Designing a minibinder for a bacterial RNA polymerase sigma subunit

The binder covered a mostly helical surface of a bacterial RNA polymerase sigma subunit, where leucine and aromatic side chains lay among charged ones. All structures and binding changes described here were computed predictions, not laboratory observations.

Target sequence: MEDARLVQDFLGGNHQAFNTLVSRWQGKIHHFAYRYFASSDDAAEITQKTFIKAYQKLDTLDDVNKFSSWLYRIANNLCLDELKRVGRKRATSYETLKVAPQTETASSADSKVLRNEGLVLLHKALLQLPNDQRVVVIMKEYEGLTFPEIAEILDEPINTVKSRMYYGLRALKKTFDSWNINKEVFNYE

Starting binder, 63 residues: MKRKKKKDMTPEELDERFFDFVLLLMSDDYSSDEGIVKAIYLEEDDDDDEDIDDEDIFLKLLK

Computed backbone of the complex, before any changes:
């Protein structure tokens, strides 16, 4: 059953159609939000807020065939708003809390500790990307979407999407280089 | 490298896969702008690649 049909059914009074839309999309939106926060609880909250806003605003969707791009835009905006709120709270904190080492057991191998540190740095590097590049990188590398699919979702020319992917990867490479993250430091067995 | 699809991976597997991919971009073989485009090809599933020639030309024009 297609998303456009479900949207039309919902707008025609069949509110059950929205539950089907949620069932189809909640996993994808949760995965998307997780890339911003690395927290299942925070991603679940963004997912809930996304669908609450979608329920309230679905009648403003001009082209029902653009439901997926519209939904991802709502989710992305909510993620960005939450990042601004978290950033302000962190800036006002007076404590230097060492929370991450507490979640890593001392029994972990040294290679696991280095890998976890690298993944934290990867998430920080993703957050440094311009918003339009970050969303393309996340959709491609974490959501597993193809460039044609991303172009359709974002309503952008496919070459624009490919360009954003290229510059996003280039920026990540420069960030890793500036942080001295390289294969010799993080070599795996 | 093409064995397991991204949609079948756990979040941890996707993080490790992408971290390794960015490290690949740091290697000598992929250090140039052309190398980044080549690395994108290594990530593609089977049926996306017929636009590749246009992508290379487009990326050069955007510079």
């Amino acid at each position: 059953m297609e998303d456009a049909r479900l949207v039309q059914d919902f707008l025609g009074g069949n509110h059950q159609a929205f539950n089907t839309l949620v069932s189809r999309w909640q996993g994808k939106i949760h995965h998307f939000a997780y890339r911003y926060f690395a927290s299942s609880d925070d991603a679940a909250e963004i997912t809930q807020k996304t669908f609450i806003k979608a329920y309230q605003k679905l009648d403003t969707l001009d082209d029902v065939n653009k439901f997926s791009s519209w939904l991802y835009r709502i989710a992305n905006n909510l993620c960005l708003d939450e990042l601004k709120r978290v950033g302000r709270k962190r800036a006002t904190s007076y404590e230097t809390l060492k929370v991450a080492p507490q979640t890593e057991t001392a029994s972990s191998a040294d290679s696991k500790v280095l890998r976890n540190e690298g993944l934290v740095l990867l998430h920080k590097a993703l957050l440094q990307l311009p918003n339009d590049q970050r969303v393309v990188v996340i959709m491609k590398e974490y959501e597993g979407l193809t460039f044609p699919e991303i172009a359709e979702i974002l309503d952008e020319p496919i070459n624009t999407v490919k360009s954003r992917m290229y510059y996003g990867l280039r920026a990540l490479k420069k960030t890793f280089d500036s942080w001295n993250i390289n294969k010799e430091v993080f070599n795996y067995e | 490298m093409k064995r397991k699809k991204k949609k079948d991976m756990t979040p941890e597997e996707l993080d490790e896969r992408f971290f390794d991919f960015v490290l690949l971009l740091m290697s000598d073989d992929y250090s140039s702008d052309e190398g980044i485009v080549k690395a994108i090809y290594l990530e593609e599933d089977d049926d996306d690649d017929e636009d590749i020639d246009d992508e290379d030309i487009f990326l050069k024009l955007l510079k």

The binder's first helix lay along the target's Leu119, Leu122, Leu169 and Phe176, and its second helix met the target's Tyr166. Each trial made substitutions in the template, meaning the best binder so far, and was ranked against it.

Trial 1. With arginine in place of Lys6, glutamate in place of Asp15 and leucine in place of Phe58, the design ranked worse. Arg6 kept the salt bridge to the target's Glu141 but lost contact with its Gly144. The longer Glu15 still paired with the target's Arg35 but gave up hydrogen bonds to its His123 and Tyr142, while Leu58 made no lasting contact. The binder also shifted, and no single substitution could be blamed.

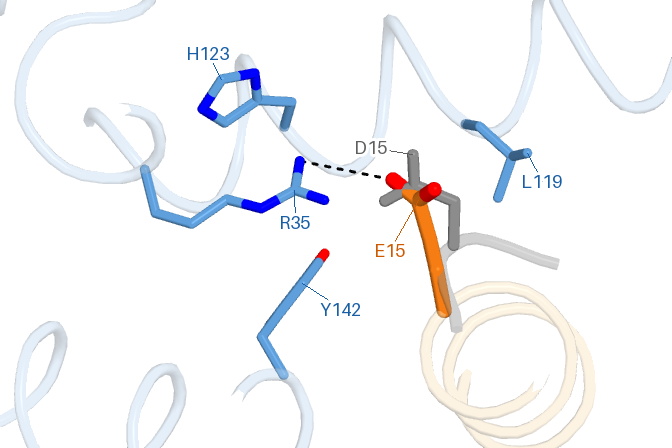
Glutamate in place of Asp15, with the old side chain gray, the new one orange, and the target's Arg35, Leu119, His123 and Tyr142 blue. Throughout, dashed lines are the polar contacts of just the one model drawn; the discussion ignores those that don't recur across predictions.

Trial 2. Valine in place of Leu62, in the third helix, left the ranking about the same. The smaller side chain touched the target's Tyr166 instead of its Ser163, an apparently even trade.

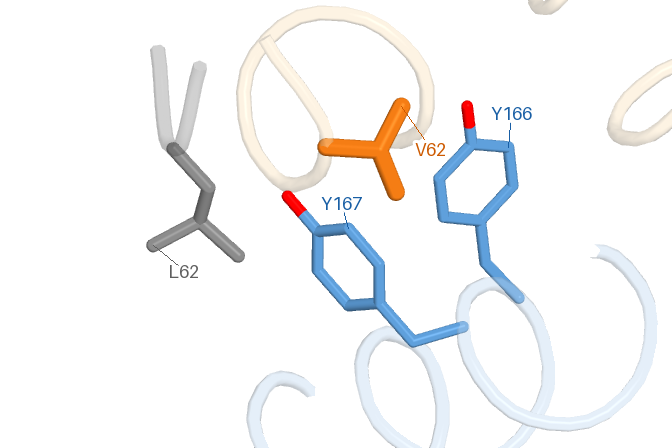
Valine in place of Leu62 near the target's Tyr166 and Tyr167, with the old binder overlaid on the new pose.

Trial 3. Glutamate in place of Ile57 ranked better and gave a new template. Neither side chain at this third-helix position held a contact with the target, so any effect was probably indirect. The binder's Leu61 now reached the target's Lys162, and a charged residue at 57 may have helped the helix settle there.

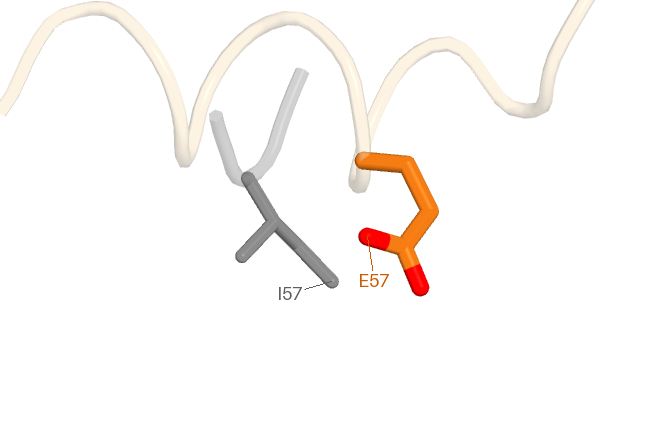
Glutamate in place of Ile57, with no target residue near enough to draw.

Trial 4. Valine in place of Leu62, tried on the new template, ranked neither better nor worse. Both residues rested against the target's Tyr166, suggesting that the shorter side chain was enough for this contact.

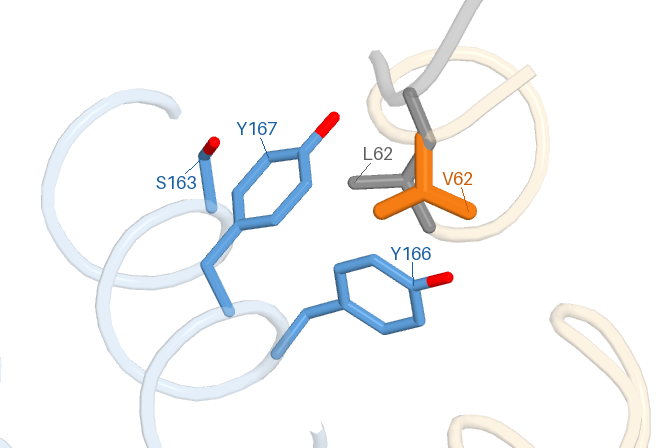
Valine in place of Leu62 beside the target's Ser163, Tyr166 and Tyr167.

Trial 5. Leucine in place of Phe19, in the first helix, made little difference to the rank. Leu19 kept the target's Gly118, Leu119 and Phe176 and added its Arg115, but no longer reached its Leu122, Ile181 or Phe186. The binder's Leu23 moved from the target's Ile181 to its Phe186, perhaps partly compensating.

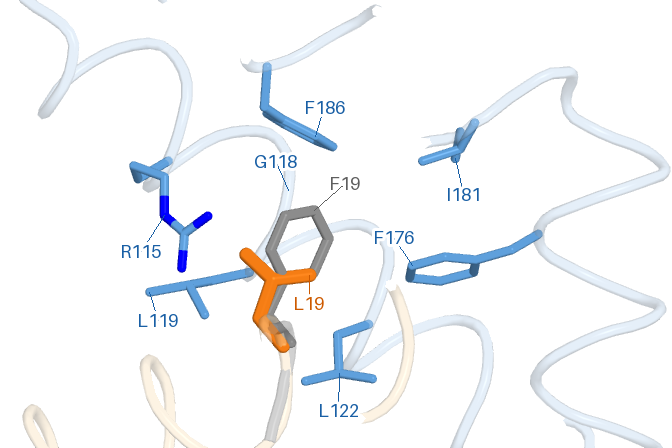
Leucine in place of Phe19 among the target's Arg115, Gly118, Leu119, Leu122, Phe176, Ile181 and Phe186.

Trial 6. The design with histidine in place of Phe18 ranked far worse. From the first helix, the phenylalanine had filled a largely hydrophobic pocket lined by the target's Leu122, Val137, Glu141, Tyr142, Leu169 and Leu172. The variant could not be placed reliably, so its contacts were unknown. Burying a smaller, polar ring among mostly nonpolar groups was the likely cost.

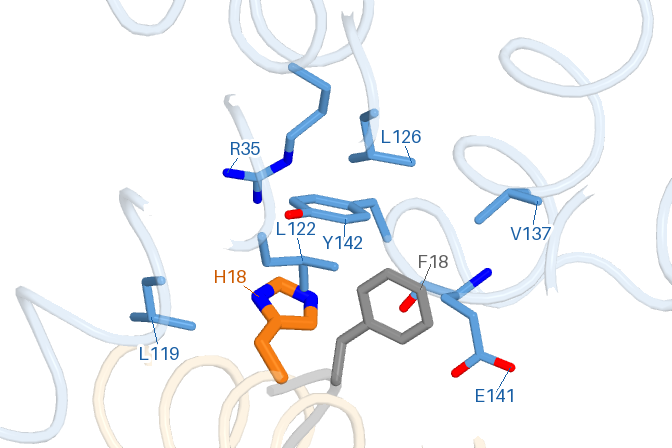
Histidine in place of Phe18, with the target's Leu122, Leu126, Val137, Glu141 and Tyr142 among the residues drawn.

Trial 7. Tyrosine in place of Lys6, glycine in place of Ser31 and phenylalanine in place of Leu62 together ranked worse. Tyr6 lay against the target's Glu141, Tyr142 and Gly144, but lacked the lysine's salt bridge to Glu141 and its hydrogen bond to the target's Lys140 backbone. Loop position 31 only grazed the target either way. Phe62 reached the target's Tyr167 as well as Tyr166, while the binder's Phe58 and Leu61 lost contacts. Either the missing polar bonds or a disturbed third helix could have contributed.

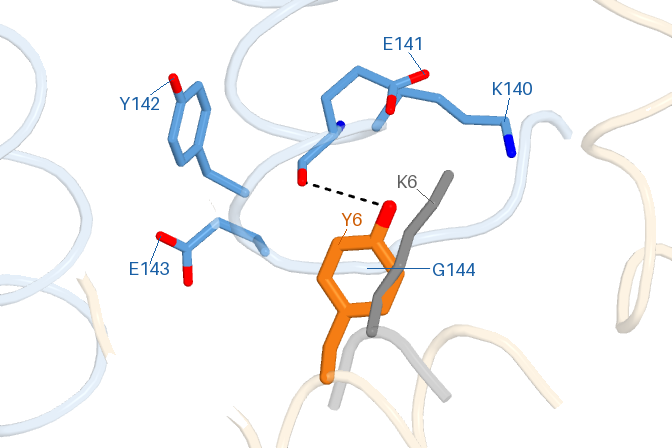
Tyrosine in place of Lys6 beside the target's Lys140, Glu141, Tyr142, Glu143 and Gly144.

Trial 8. Aspartate in place of Ser27, proline in place of Asp33 and valine in place of Leu62 ranked better, and all were carried into the template. Asp27, in a loop, brushed the target's Lys173 and Lys183, whose charges could favor an acid. Pro33 stayed against the target's Tyr166 without the aspartate's hydrogen bond, and proline often suits such a position near the start of a helix. Val62 kept its contact with the same tyrosine, and the binder's Leu25 gained a backbone hydrogen bond to the target's Lys173. Since Val62 alone had been neutral, the gain probably involved Asp27, Pro33 or both.

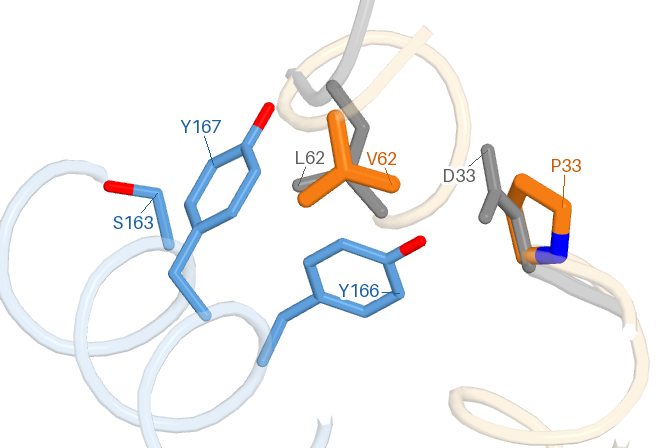
Valine in place of Leu62 and proline in place of Asp33, near the target's Ser163, Tyr166 and Tyr167.

Trial 9. The rank held roughly level with serine in place of Asp54. Neither loop residue engaged the target consistently. The binder's nearby Asp51 and Asp53 gained contacts with the target's Lys162, without evident benefit.

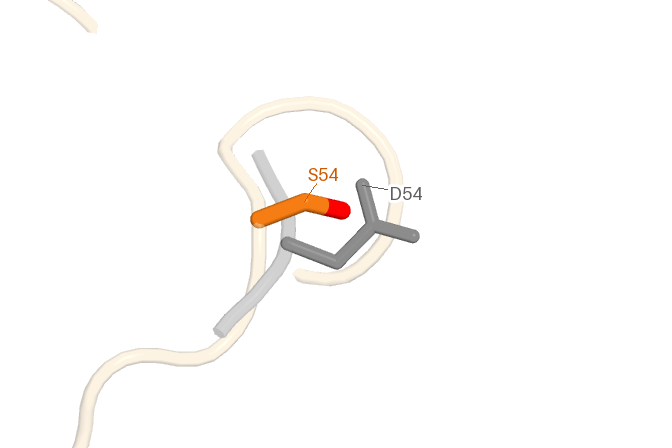
Serine in place of Asp54, with no target residue within drawing range.

Trial 10. Leucine in place of Phe19, now on the updated template, ranked about the same. As before, it held the target's Gly118, Leu119 and Phe176 and let go of its Leu122, Ile181 and Phe186, while the binder's Leu23 picked up Phe186. This site seemed not to require an aromatic ring.

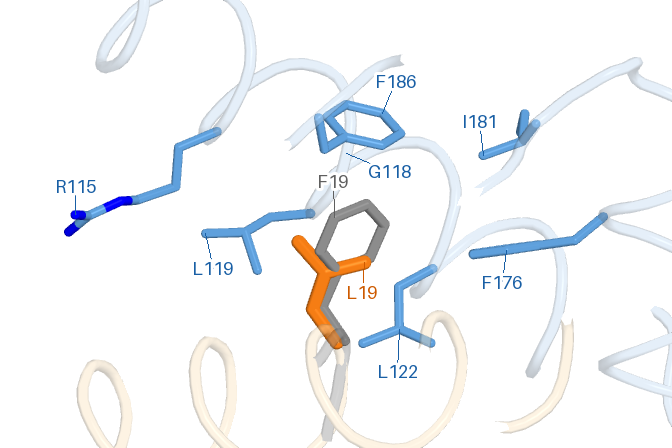
Leucine in place of Phe19, with the target's Gly118, Leu119, Leu122, Phe176, Ile181 and Phe186 around it.

Trial 11. Alanine in place of Asp15, glutamate in place of Leu24 and asparagine in place of Ser31 produced no clear change in rank. Ala15 still touched the target's Tyr142 but lost the hydrogen bond to it and the salt bridge to its Arg35. Meanwhile, Glu24 formed a salt bridge with the target's Lys183, and Asn31 hydrogen-bonded to its Lys173. Gains and losses may have cancelled, or these polar contacts may all have mattered little.

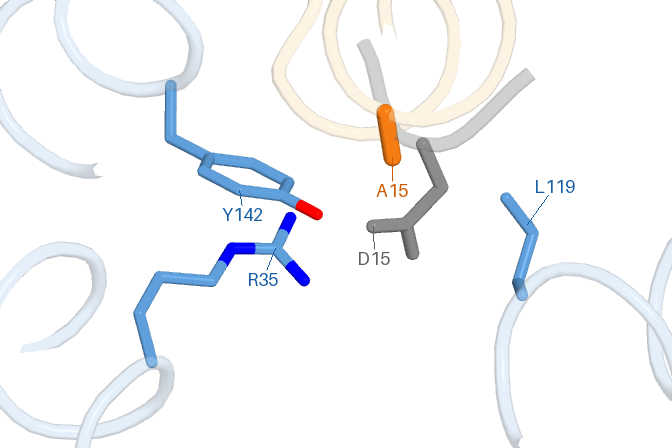
Alanine in place of Asp15 near the target's Arg35, Leu119 and Tyr142.

Trial 12. With leucine in place of Glu44, the design ranked level with the template. This loop position lost its salt bridge to the target's Lys140, but the binder's Asp48 formed one instead. The acidic loop apparently had a spare partner for that lysine.

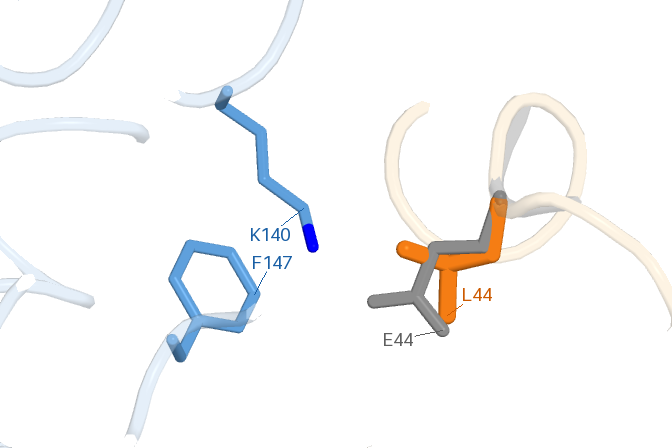
Leucine in place of Glu44 beside the target's Lys140 and Phe147.

Trial 13. Asparagine in place of Lys6, proline in place of Leu23 and tyrosine in place of Glu44 ranked far worse. Asn6 and Tyr44 could not keep the salt bridges to the target's Glu141 and Lys140, respectively. Leu23 had nestled against the target's Phe176, Ile181, Asn182 and Tyr188, whereas Pro23 met only its Phe186. Proline cannot donate a backbone hydrogen bond and may have distorted the first helix, making it a plausible but unproven cause.

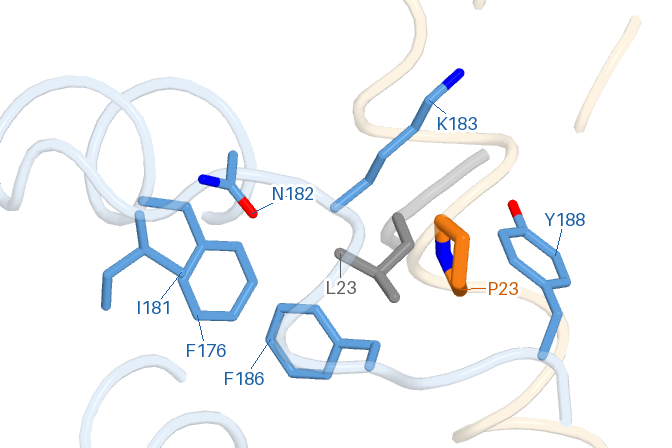
Proline in place of Leu23 among the target's Phe176, Ile181, Asn182, Lys183, Phe186 and Tyr188.

Trial 14. Leucine in place of Phe19, glutamate in place of Asp48 and serine in place of Asp54 left the rank essentially unchanged. Leu19 repeated its reduced set of contacts, and Ser54 stayed clear of the target. The longer Glu48 reached the target's Thr146 and formed a salt bridge with its Lys140. That seemed to add little, perhaps because the template already supplied Glu44 for this lysine.

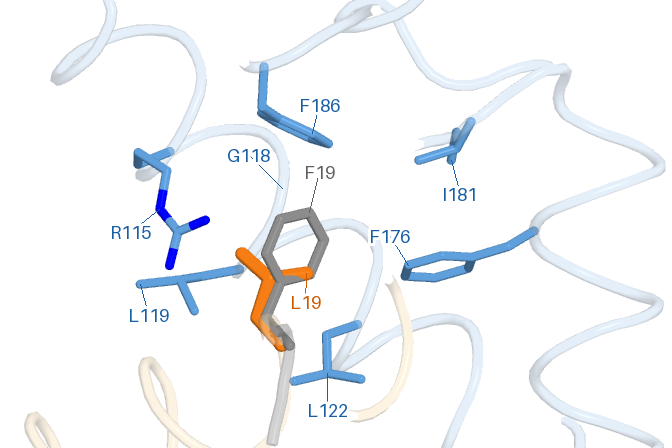
Leucine in place of Phe19, shown with target residues including Gly118, Leu119, Leu122 and Phe176.

Trial 15. A design with phenylalanine in place of Leu14, leucine in place of Tyr30 and methionine in place of Val62 ranked far worse. Phe14 added the target's Glu141 to the existing contact with its Tyr142, and Met62 added its Ser163 to Tyr166. Position 30 only skimmed the target's Lys173 in both versions. The binder's Lys6, Lys7 and Glu44 lost packing around the target's Lys140, Glu141 and Gly144, possibly through crowding by Phe14. These modest changes did not explain so large a drop.

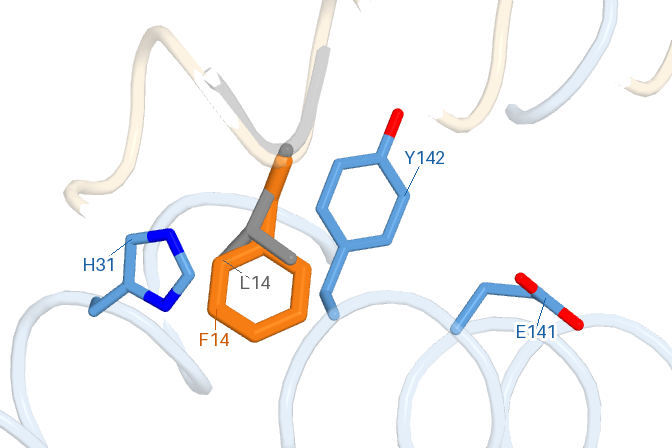
Phenylalanine in place of Leu14 near the target's His31, Glu141 and Tyr142.

The best design was the template from trial 8, carrying Asp27, Pro33, Glu57 and Val62. It ranked far better than the starting binder, and its interface was predicted with confidence.

Final binder: MKRKKKKDMTPEELDERFFDFVLLLMDDDYSSPEGIVKAIYLEEDDDDDEDIDDEDEFLKLVK

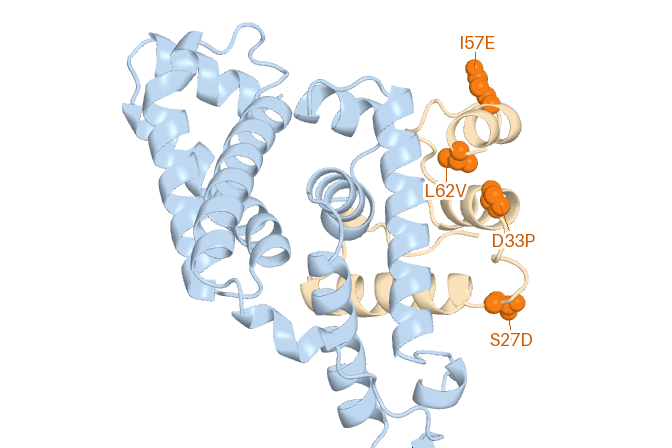
The final complex, with the target pale blue, the binder pale orange and the side chains that differ from the start as orange spheres.

For this target, the predictions favored a hydrophobic face on the binder's first helix. Phe18 had the clearest support, filling the pocket between the target's Leu122, Val137, Tyr142 and Leu172. Position 19 accepted phenylalanine or leucine, while Val22, Leu23 and Met26 gathered around the target's Phe176. Pro33, Ile36, Phe58 and either valine or leucine at 62 covered the target's Tyr166.

At the edges, the favored designs kept Lys6 against the target's Glu141 and an acid within reach of its Lys140, and carried acids at binder positions 27 and 57. Extra salt bridges brought no clear predicted gain. The predictions argued most directly against a polar ring at 18. Proline at 23, replacement of Lys6, and bulkier residues at 14 or 62 also appeared in designs that ranked worse, though only alongside other substitutions.